User: The target is a stress-response A/B barrel domain-containing protein from Tremellomycetes.

Target sequence: MGKIVHIVLWKLKGPIANHEVAKEAISALYKVPGAEVMKLGPPLLDGRAKGFNWGLYSIFSSAEALQKYAVSEAHVKVVENNVKPNVEDLIAYDFELDE

Starting nanobody sequence: QVQLVESGGGLVQPGGSLRLSCAASGFSFSDYAMTWVRQAPGKGPEWIAVIHINGKTLRTDSTKGRFTISRDNAKNTLYLQMTSLKPEDTALYYCAKLDQWSVWTKYRGPGTQVTVSS

In silico complex, binder last:
């Protein structure tokens, strides 16, 4: 059972003027414990990004660690208060790293 | 109109067994991963187990293999088989459908109480 890469891509709500505030709000995810690695960033080439304009790359020690993170009160609060209000659509994509 | 209704809880002595059921309606049950989460008084939620669309399961190490999640797609029902129950298993047990935001609290039942006491 290997480590899990957890990727989330977002379409941020509203005009570009709102996006810096949205990114700041979503950065609250950095305070949620559980990930070994967590990074947020924009697409390098937005012409290929299909309108997704903010992304999460994260690594968890196991599928169990990812599930515990997902259910945790800290994660639920950040999603409800900081992520959902700023996001109109998302793609989540998880895969296991090879050893 | 997602509806999830847990049942099968109750008072049981240490070492006993219970089978929790969760009846689902208002959505295509077989198309979603389903999870059990428990919450003891004054404590945060604790993830117990998940069953994916393809039937793969994952469960928390904290129950040390005593709890088994399963589903019957023909009956739109999720199960949690609990064995060797201990007082620390006392909690309100929720059945939940995970949404796209990984937020378990939106689509869940009212819970069924499990109390393990001698």
């Amino acid at each position: 059972m290997g480590k899990i890469v957890h990727i989330v891509l977002w379409k941020l709500k509203g005009p570009i003027a709102n996006h810096e505030v949205a990114k700041e709000a979503i950065s609250a995810l950095y305070k949620v414990p559980g990930a070994e690695v967590m990074k947020l960033g924009p697409p390098l080439l937005d012409g290929r990004a299909k309108g997704f304009n903010w992304g999460l790359y994260s690594i968890f020690s196991s599928a169990e660690a990812l599930q515990k993170y997902a259910v945790s009160e800290a994660h639920v609060k950040v999603v409800e208060n900081n992520v959902k209000p700023n996001v109109e659509d998302l793609i989540a994509y998880d895969f296991e790293l090879d050893e | 109109q997602v509806q999830l209704v847990e049942s099968g809880g109750g008072l049981v002595q240490p070492g006993g067994s219970l089978r929790l059921s969760c009846a689902a309606s208002g959505f295509s049950f077989s198309d979603y991963a389903m999870t059990w989460v428990r919450q003891a008084p004054g404590k945060g939620p604790e993830w117990i187990a998940v069953i994916h669309i393809n039937g793969k399961t994952l469960r928390t190490d904290s129950t040390k293999g005593r709890f088994t999640i399963s589903r019957d797609n023909a009956k739109n029902t999720l199960y949690l088989q609990m064995t060797s129950l201990k007082p620390e298993d006392t909690a309100l047990y929720y059945c939940a459908k995970l949404d796209q935001w990984s937020v378990w609290t939106k689509y869940r039942g009212p819970g069924t109480q499990v109390t393990v006491s001698s």

Reply: All structures and outcomes here are computed predictions, and none has been tested experimentally.

User: The binder's Val103, in CDR3, rests against target Val79. What does V103K do?

Reply: It makes a far poorer predicted binder than the parent, here the starting design, and no reliable pose emerges. A long, charged lysine probably suits this nonpolar spot on a target helix badly.

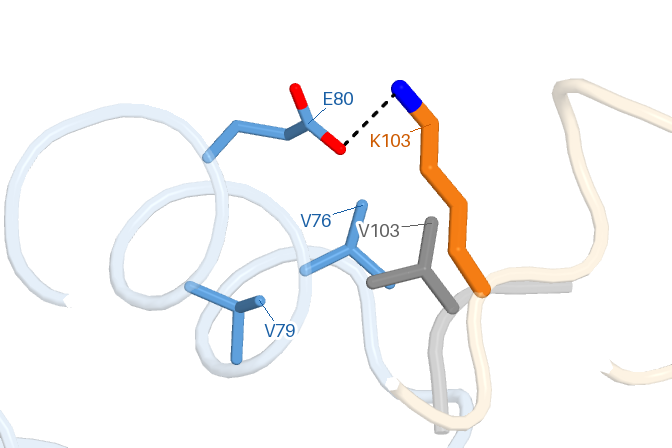
V103K beside target Val76, Val79 and Glu80, with the old side chain gray, the new one orange and target residues blue. Each close-up shows one of several predicted models, with close polar atoms joined by dashes; a bond that most other predictions lack is treated as absent in the text.

User: What about W101Y/W104I? In CDR3, Trp101 lies against target Val79, Lys84, Val87 and Leu90, while Trp104 covers target Val71 and hydrogen-bonds to its backbone.

Reply: This variant ranks worse, and its placement is uncertain. Isoleucine's side chain cannot donate that hydrogen bond, a plausible cost, though the pairing leaves the blame unsettled.

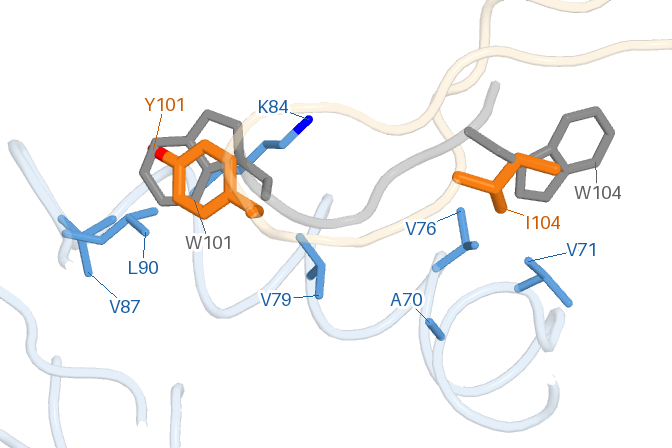
W101Y/W104I with target Val71, Val79, Lys84, Val87 and Leu90.

User: S102N/W104F replaces the same Trp104, plus binder Ser102, which grazes target Ala70. How does it fare?

Reply: It ranks far worse, with no dependable pose. Phenylalanine is aromatic but lacks the indole NH that bonds to the target's backbone. That may matter, as may the asparagine.

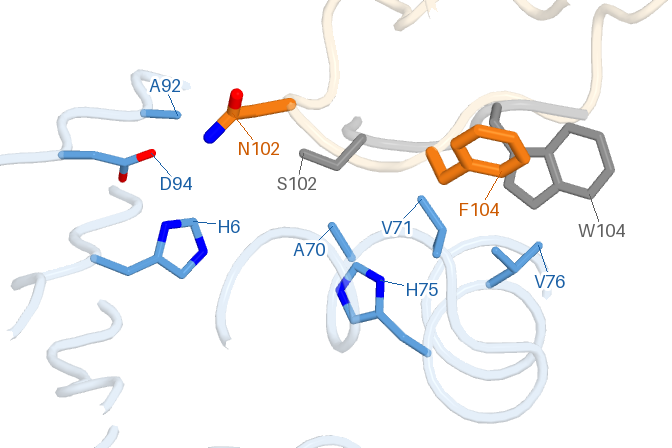
S102N/W104F with target Ala70, Val71, His75 and Val76.

User: Binder Gln100 leans on Leu90 in a target strand. Does Q100M change anything?

Reply: The ranking is about level, so the parent stays. Methionine meets the same leucine, while binder Val37 loses touch with target Val71. A greasier side chain here apparently adds little.

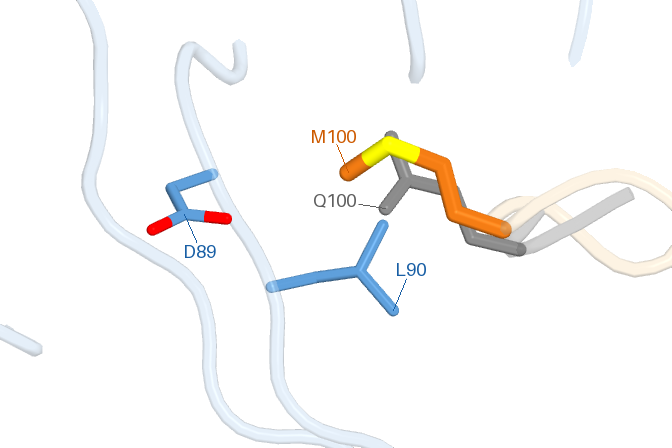
Q100M beside target Asp89 and Leu90.

User: And R59H/W101Y? Arg59 in CDR2 only brushes target Glu64, and Trp101 occupies the target patch around Val79 and Leu90.

Reply: It ranks about the same and is not carried forward. His59 stays peripheral, while Tyr101 keeps the tryptophan's partners and adds target Val83. Binder Asp99 gains a salt bridge to target Lys84 but nears the like-charged Glu80, and binder Val37 leaves target Val71. Tyrosine seems an acceptable substitute, with gains and losses perhaps cancelling.

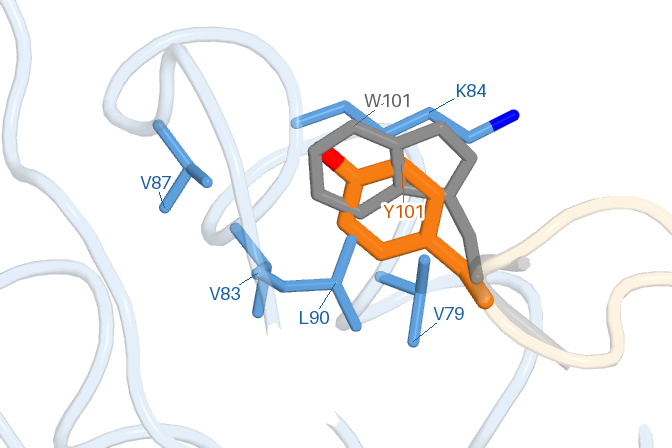
W101Y among target Val79, Val83, Lys84, Val87 and Leu90.

User: S102G/T105D alters two light CDR3 contacts, Ser102 with target Ala70 and Thr105 with target Val76. What happens?

Reply: The result is a poorer predicted binder whose pose is unresolved. Glycine could loosen the loop, or aspartate could sit badly beside a valine.

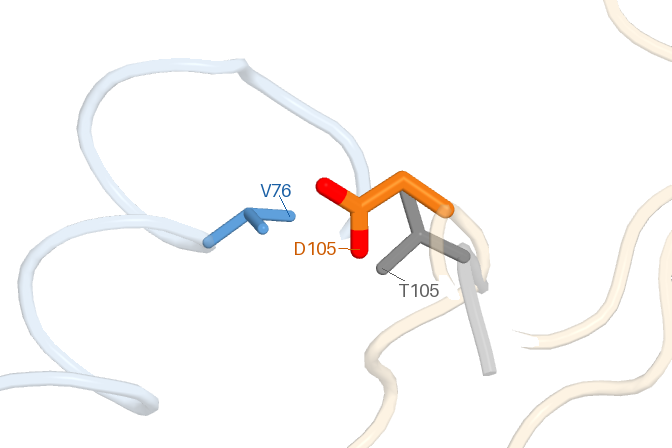
T105D beside target Val76.

User: What if T105A alone trims the threonine that skims target Val76?

Reply: That ranks worse. Ala105 makes no consistent contact, binder Val103 picks up target Val76, and binder Val37 loses target Val71. These small shifts do not clearly explain the drop.

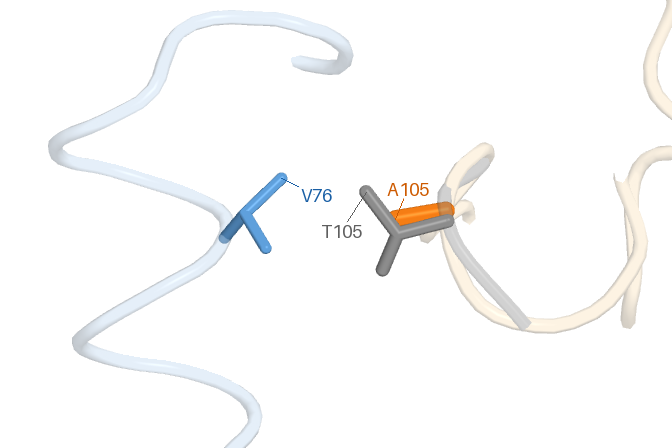
T105A beside target Val76.

User: How about Q100F/W101F? Both old residues touch target Leu90, and Trp101 also reaches target Val79, Lys84 and Val87.

Reply: It is a much poorer predicted binder and cannot be placed reliably. Adjacent phenylalanines may crowd the loop, or position 101 may need a polar group on its ring.

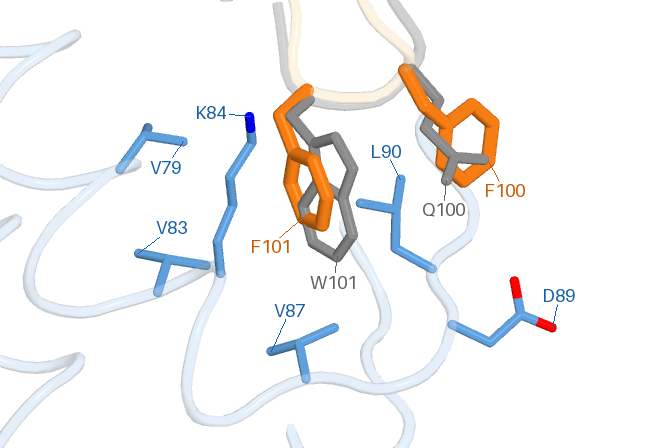
Q100F/W101F with target Val79, Lys84, Val87 and Leu90.

User: In V50I/L98F, Val50 of CDR2 starts out just brushing target Gln67, and Leu98 of CDR3 has no lasting contact. How does it rank?

Reply: Far better, and it becomes the parent. Ile50 settles against target Gln67, Phe98 covers target Ala70 and Val71, and the binder's framework Pro45 now meets Val71 too. The larger side chains probably fill space along this helix, though this variant cannot divide the credit.

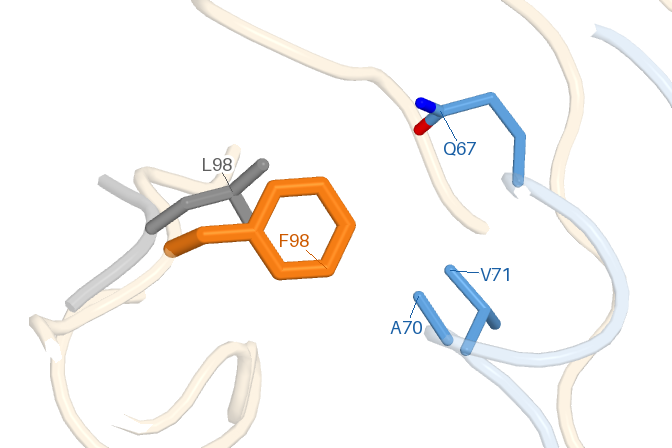
L98F beside target Gln67, Ala70 and Val71.

User: In this parent, Trp101 touches target Val83, Lys84, Val87 and Leu90, and Ser102 grazes target Ala70 and His75. What does W101Y/S102K give?

Reply: A better predicted binder, so both edits are kept. Tyr101 holds those partners and adds target Val79, while Lys102 lies against Ala70. The lysine's hydrocarbon stem may supply packing that serine cannot, but either edit could be responsible.

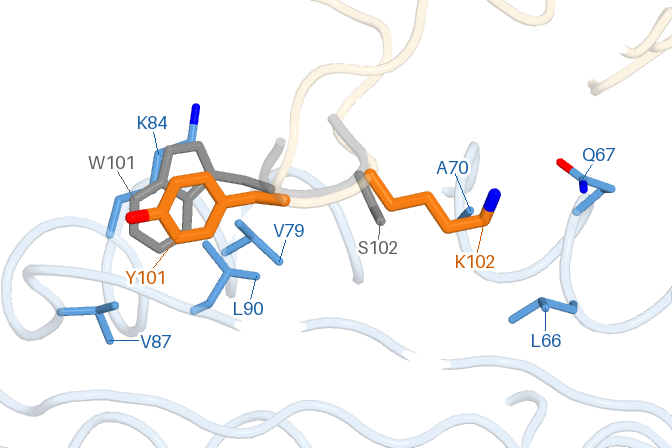
W101Y/S102K with target Ala70, Val79, Lys84, Val87 and Leu90.

User: Binder Val103 now sits against target Val76 and Val79. What follows from V103G?

Reply: The variant ranks far worse and has no trustworthy pose. Glycine removes the side chain and frees the backbone. Together with the lysine result, this suggests that the position needs compact, nonpolar bulk.

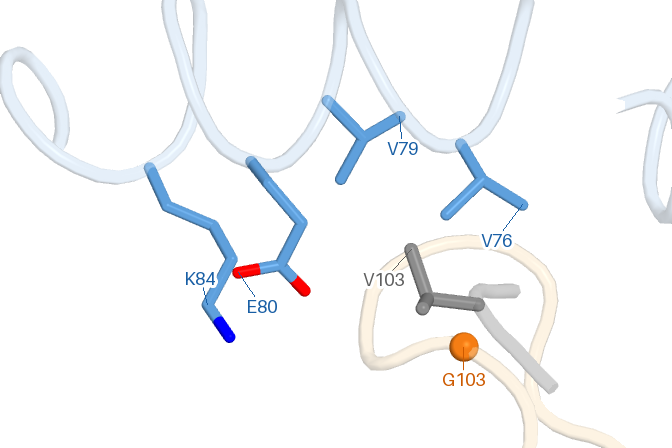
V103G with target Val76, Val79, Glu80 and Lys84.

User: And I50Y/T105D, where Ile50 rests on target Gln67 and Thr105 lightly touches target Val76?

Reply: This is a far poorer predicted binder, with no clear placement. Tyrosine may be too large for the space by Gln67. However, T105D also appears in an earlier variant that ranks worse, so it may share the blame.

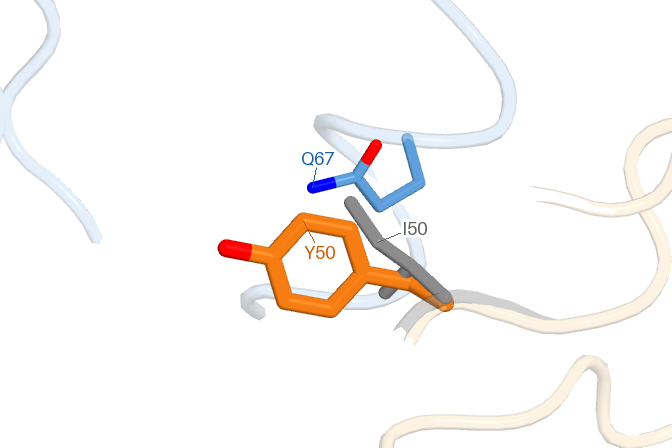
I50Y beside target Gln67, with the variant laid onto the parent's pose.

User: Y101W/W104I replaces Tyr101, on the target patch from Val79 to Leu90, and Trp104, bonded to the backbone of target Val71. Where does it land?

Reply: It ranks far worse, without a settled pose. Tryptophan is tolerated at 101 in earlier parents, so suspicion falls mainly on losing the broad ring and hydrogen bond of Trp104.

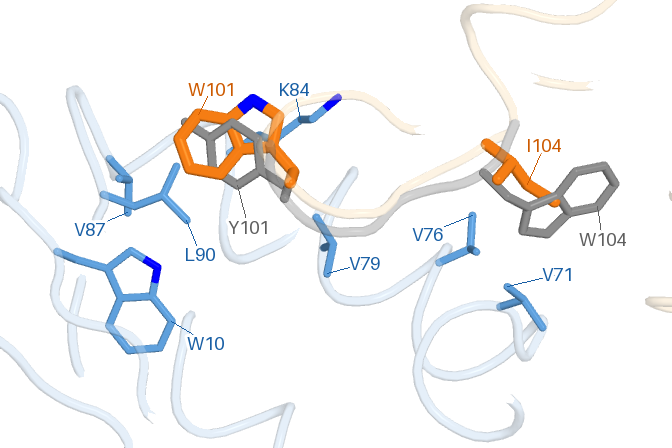
Y101W/W104I with target Val71, Val79, Lys84, Val87 and Leu90.

User: Binder Lys102 lies against target Ala70. What does K102F do?

Reply: It ranks better and becomes the parent. Phe102 keeps Ala70 and also reaches target Leu66, His75 and the strand residue His6. The ring appears to fill a recess that lysine leaves open, which may outweigh two lost contacts, binder Gln100 with target Leu90 and binder Tyr101 with target Val83.

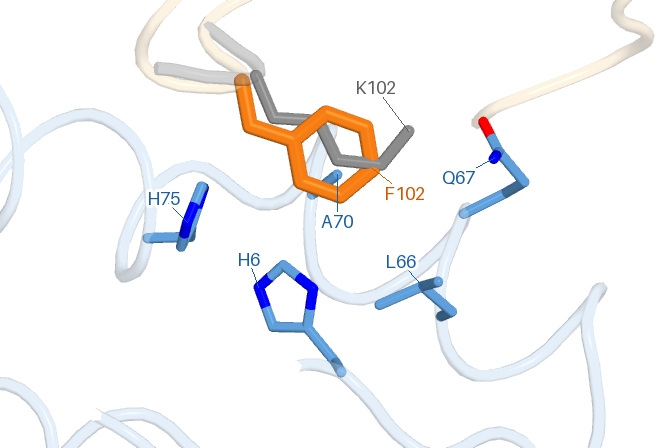
K102F among target His6, Leu66, Gln67, Ala70 and His75.

User: What about Y101P/W104Y? Tyr101 touches target Val79, Lys84, Val87 and Leu90, and Trp104 still holds target Val71.

Reply: The pair makes a much poorer predicted binder, and the pose is uncertain. Proline removes the aromatic ring and constrains the loop, while tyrosine at 104 may not reproduce the indole's bonding geometry. Either could account for it.

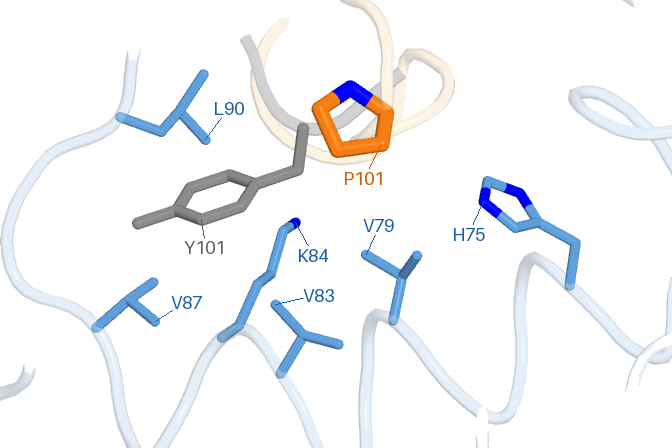
Y101P with target Val79, Val83, Lys84, Val87 and Leu90.

User: Binder Asp99 forms a salt bridge with target Lys84, close to Glu80, and Phe102 fills the recess by target Ala70. How does D99F/F102N do?

Reply: It ranks far worse, and no reliable pose is found. The edits remove both the charge needed for the salt bridge and the ring in the recess, and both losses plausibly count.

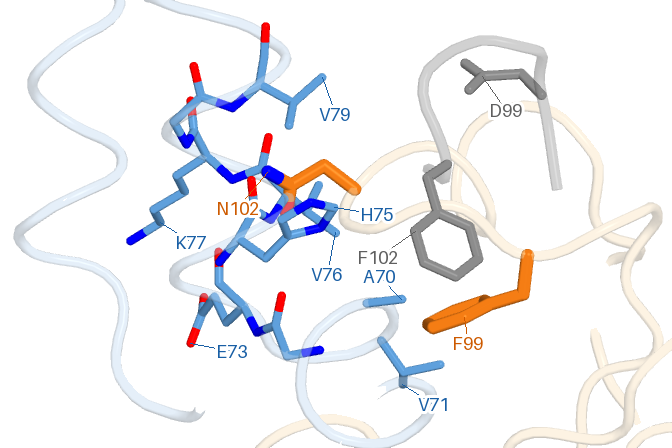
D99F/F102N near target Ala70, Val71, His75 and Val76, with the variant laid onto the parent's pose.

User: Y101K/F102L swaps the neighbouring rings that face the target's Val87 patch and Ala70 recess. What is the outcome?

Reply: A far poorer predicted binder, which cannot be positioned with confidence. Lysine at 101 could be repelled by target Lys84, and leucine may fill the recess less fully than a flat ring.

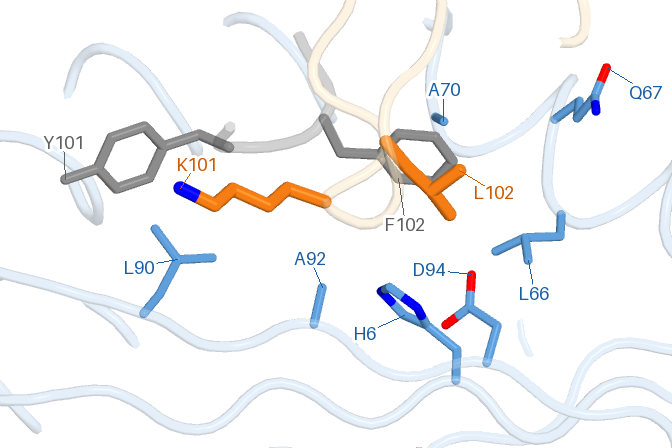
Y101K/F102L with target His6, Leu66, Ala70 and Leu90.

User: What does F102N do alone, replacing the ring that touches target His6, Leu66, Ala70 and His75?

Reply: It ranks worse. Asn102 only skims Ala70 and His75, although binder Tyr101 regains target Val83. A small polar side chain seems to leave the recess mostly empty. The drop is milder than with D99F/F102N, suggesting that D99F carries a cost of its own.

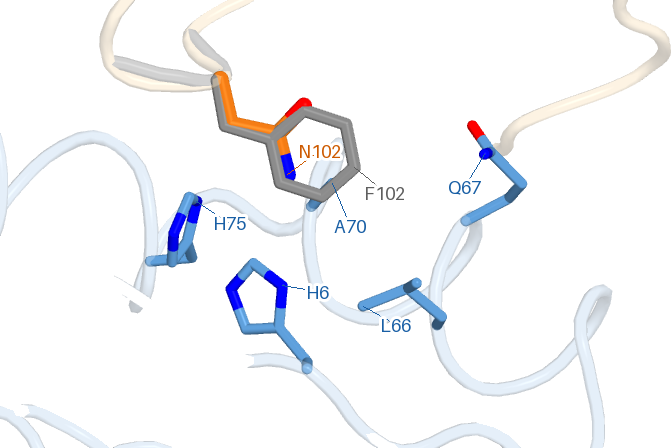
F102N among target His6, Leu66, Gln67, Ala70 and His75.

User: Binder Phe98 covers target Ala70 and Val71. What happens when F98L restores the leucine?

Reply: The variant ranks far worse. Leu98 finds no stable contact, and binder Phe102 loses target His6, Leu66 and His75, though binder Gln100 regains target Leu90. This single edit suggests that Phe98 both covers the helix and holds the loop so that Phe102 can reach its recess.

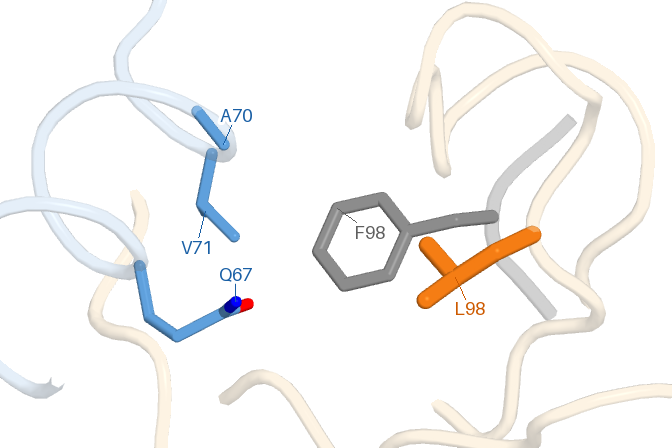
F98L beside target Gln67, Ala70 and Val71.

User: Which design ranks best overall?

Reply: The parent established by K102F, which differs from the start by V50I/L98F/W101Y/S102F. It is a far better predicted binder than the starting design, and its interface is modelled with confidence.

Final sequence: QVQLVESGGGLVQPGGSLRLSCAASGFSFSDYAMTWVRQAPGKGPEWIAIIHINGKTLRTDSTKGRFTISRDNAKNTLYLQMTSLKPEDTALYYCAKFDQYFVWTKYRGPGTQVTVSS

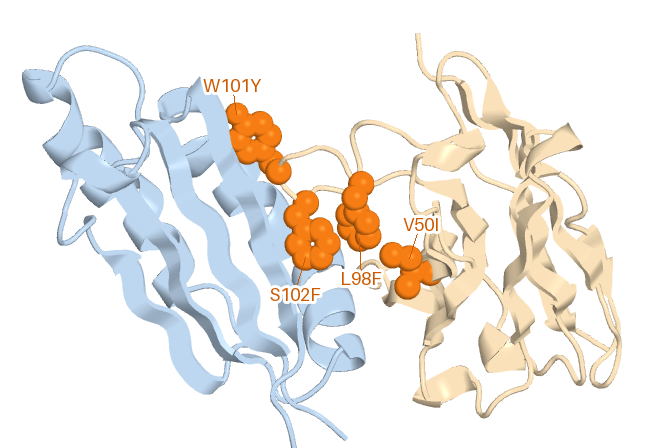
The whole final complex, with the target pale blue, the binder pale orange and side chains that differ from the start as orange spheres.

User: What does this target want from a binder?

Reply: The predictions favor an aromatic CDR3 spread over a largely nonpolar, helical surface. Single edits give the clearest support to binder Phe98 on target Ala70 and Val71, Phe102 between target His6, Leu66, Ala70 and His75, and a compact Val103 against target Val76 and Val79. Paired edits point to tyrosine or tryptophan at 101, tryptophan at 104 for its hydrogen bond to the target's backbone, and Asp99 opposite target Lys84.

Outside CDR3, the best model has binder Ile50 on target Gln67, framework Val37, Pro45 and Trp47 around target Val71, and binder Thr60 and Asp61 hydrogen-bonded to target Glu64, though no variant isolates their value.

The predictions disfavor lysine or glycine at 103, leucine at 98, asparagine at 102 and alanine in place of Thr105. Less certainly, they also argue against replacing Trp104, removing the aromatic ring at 101, or introducing tyrosine at 50 or aspartate at 105.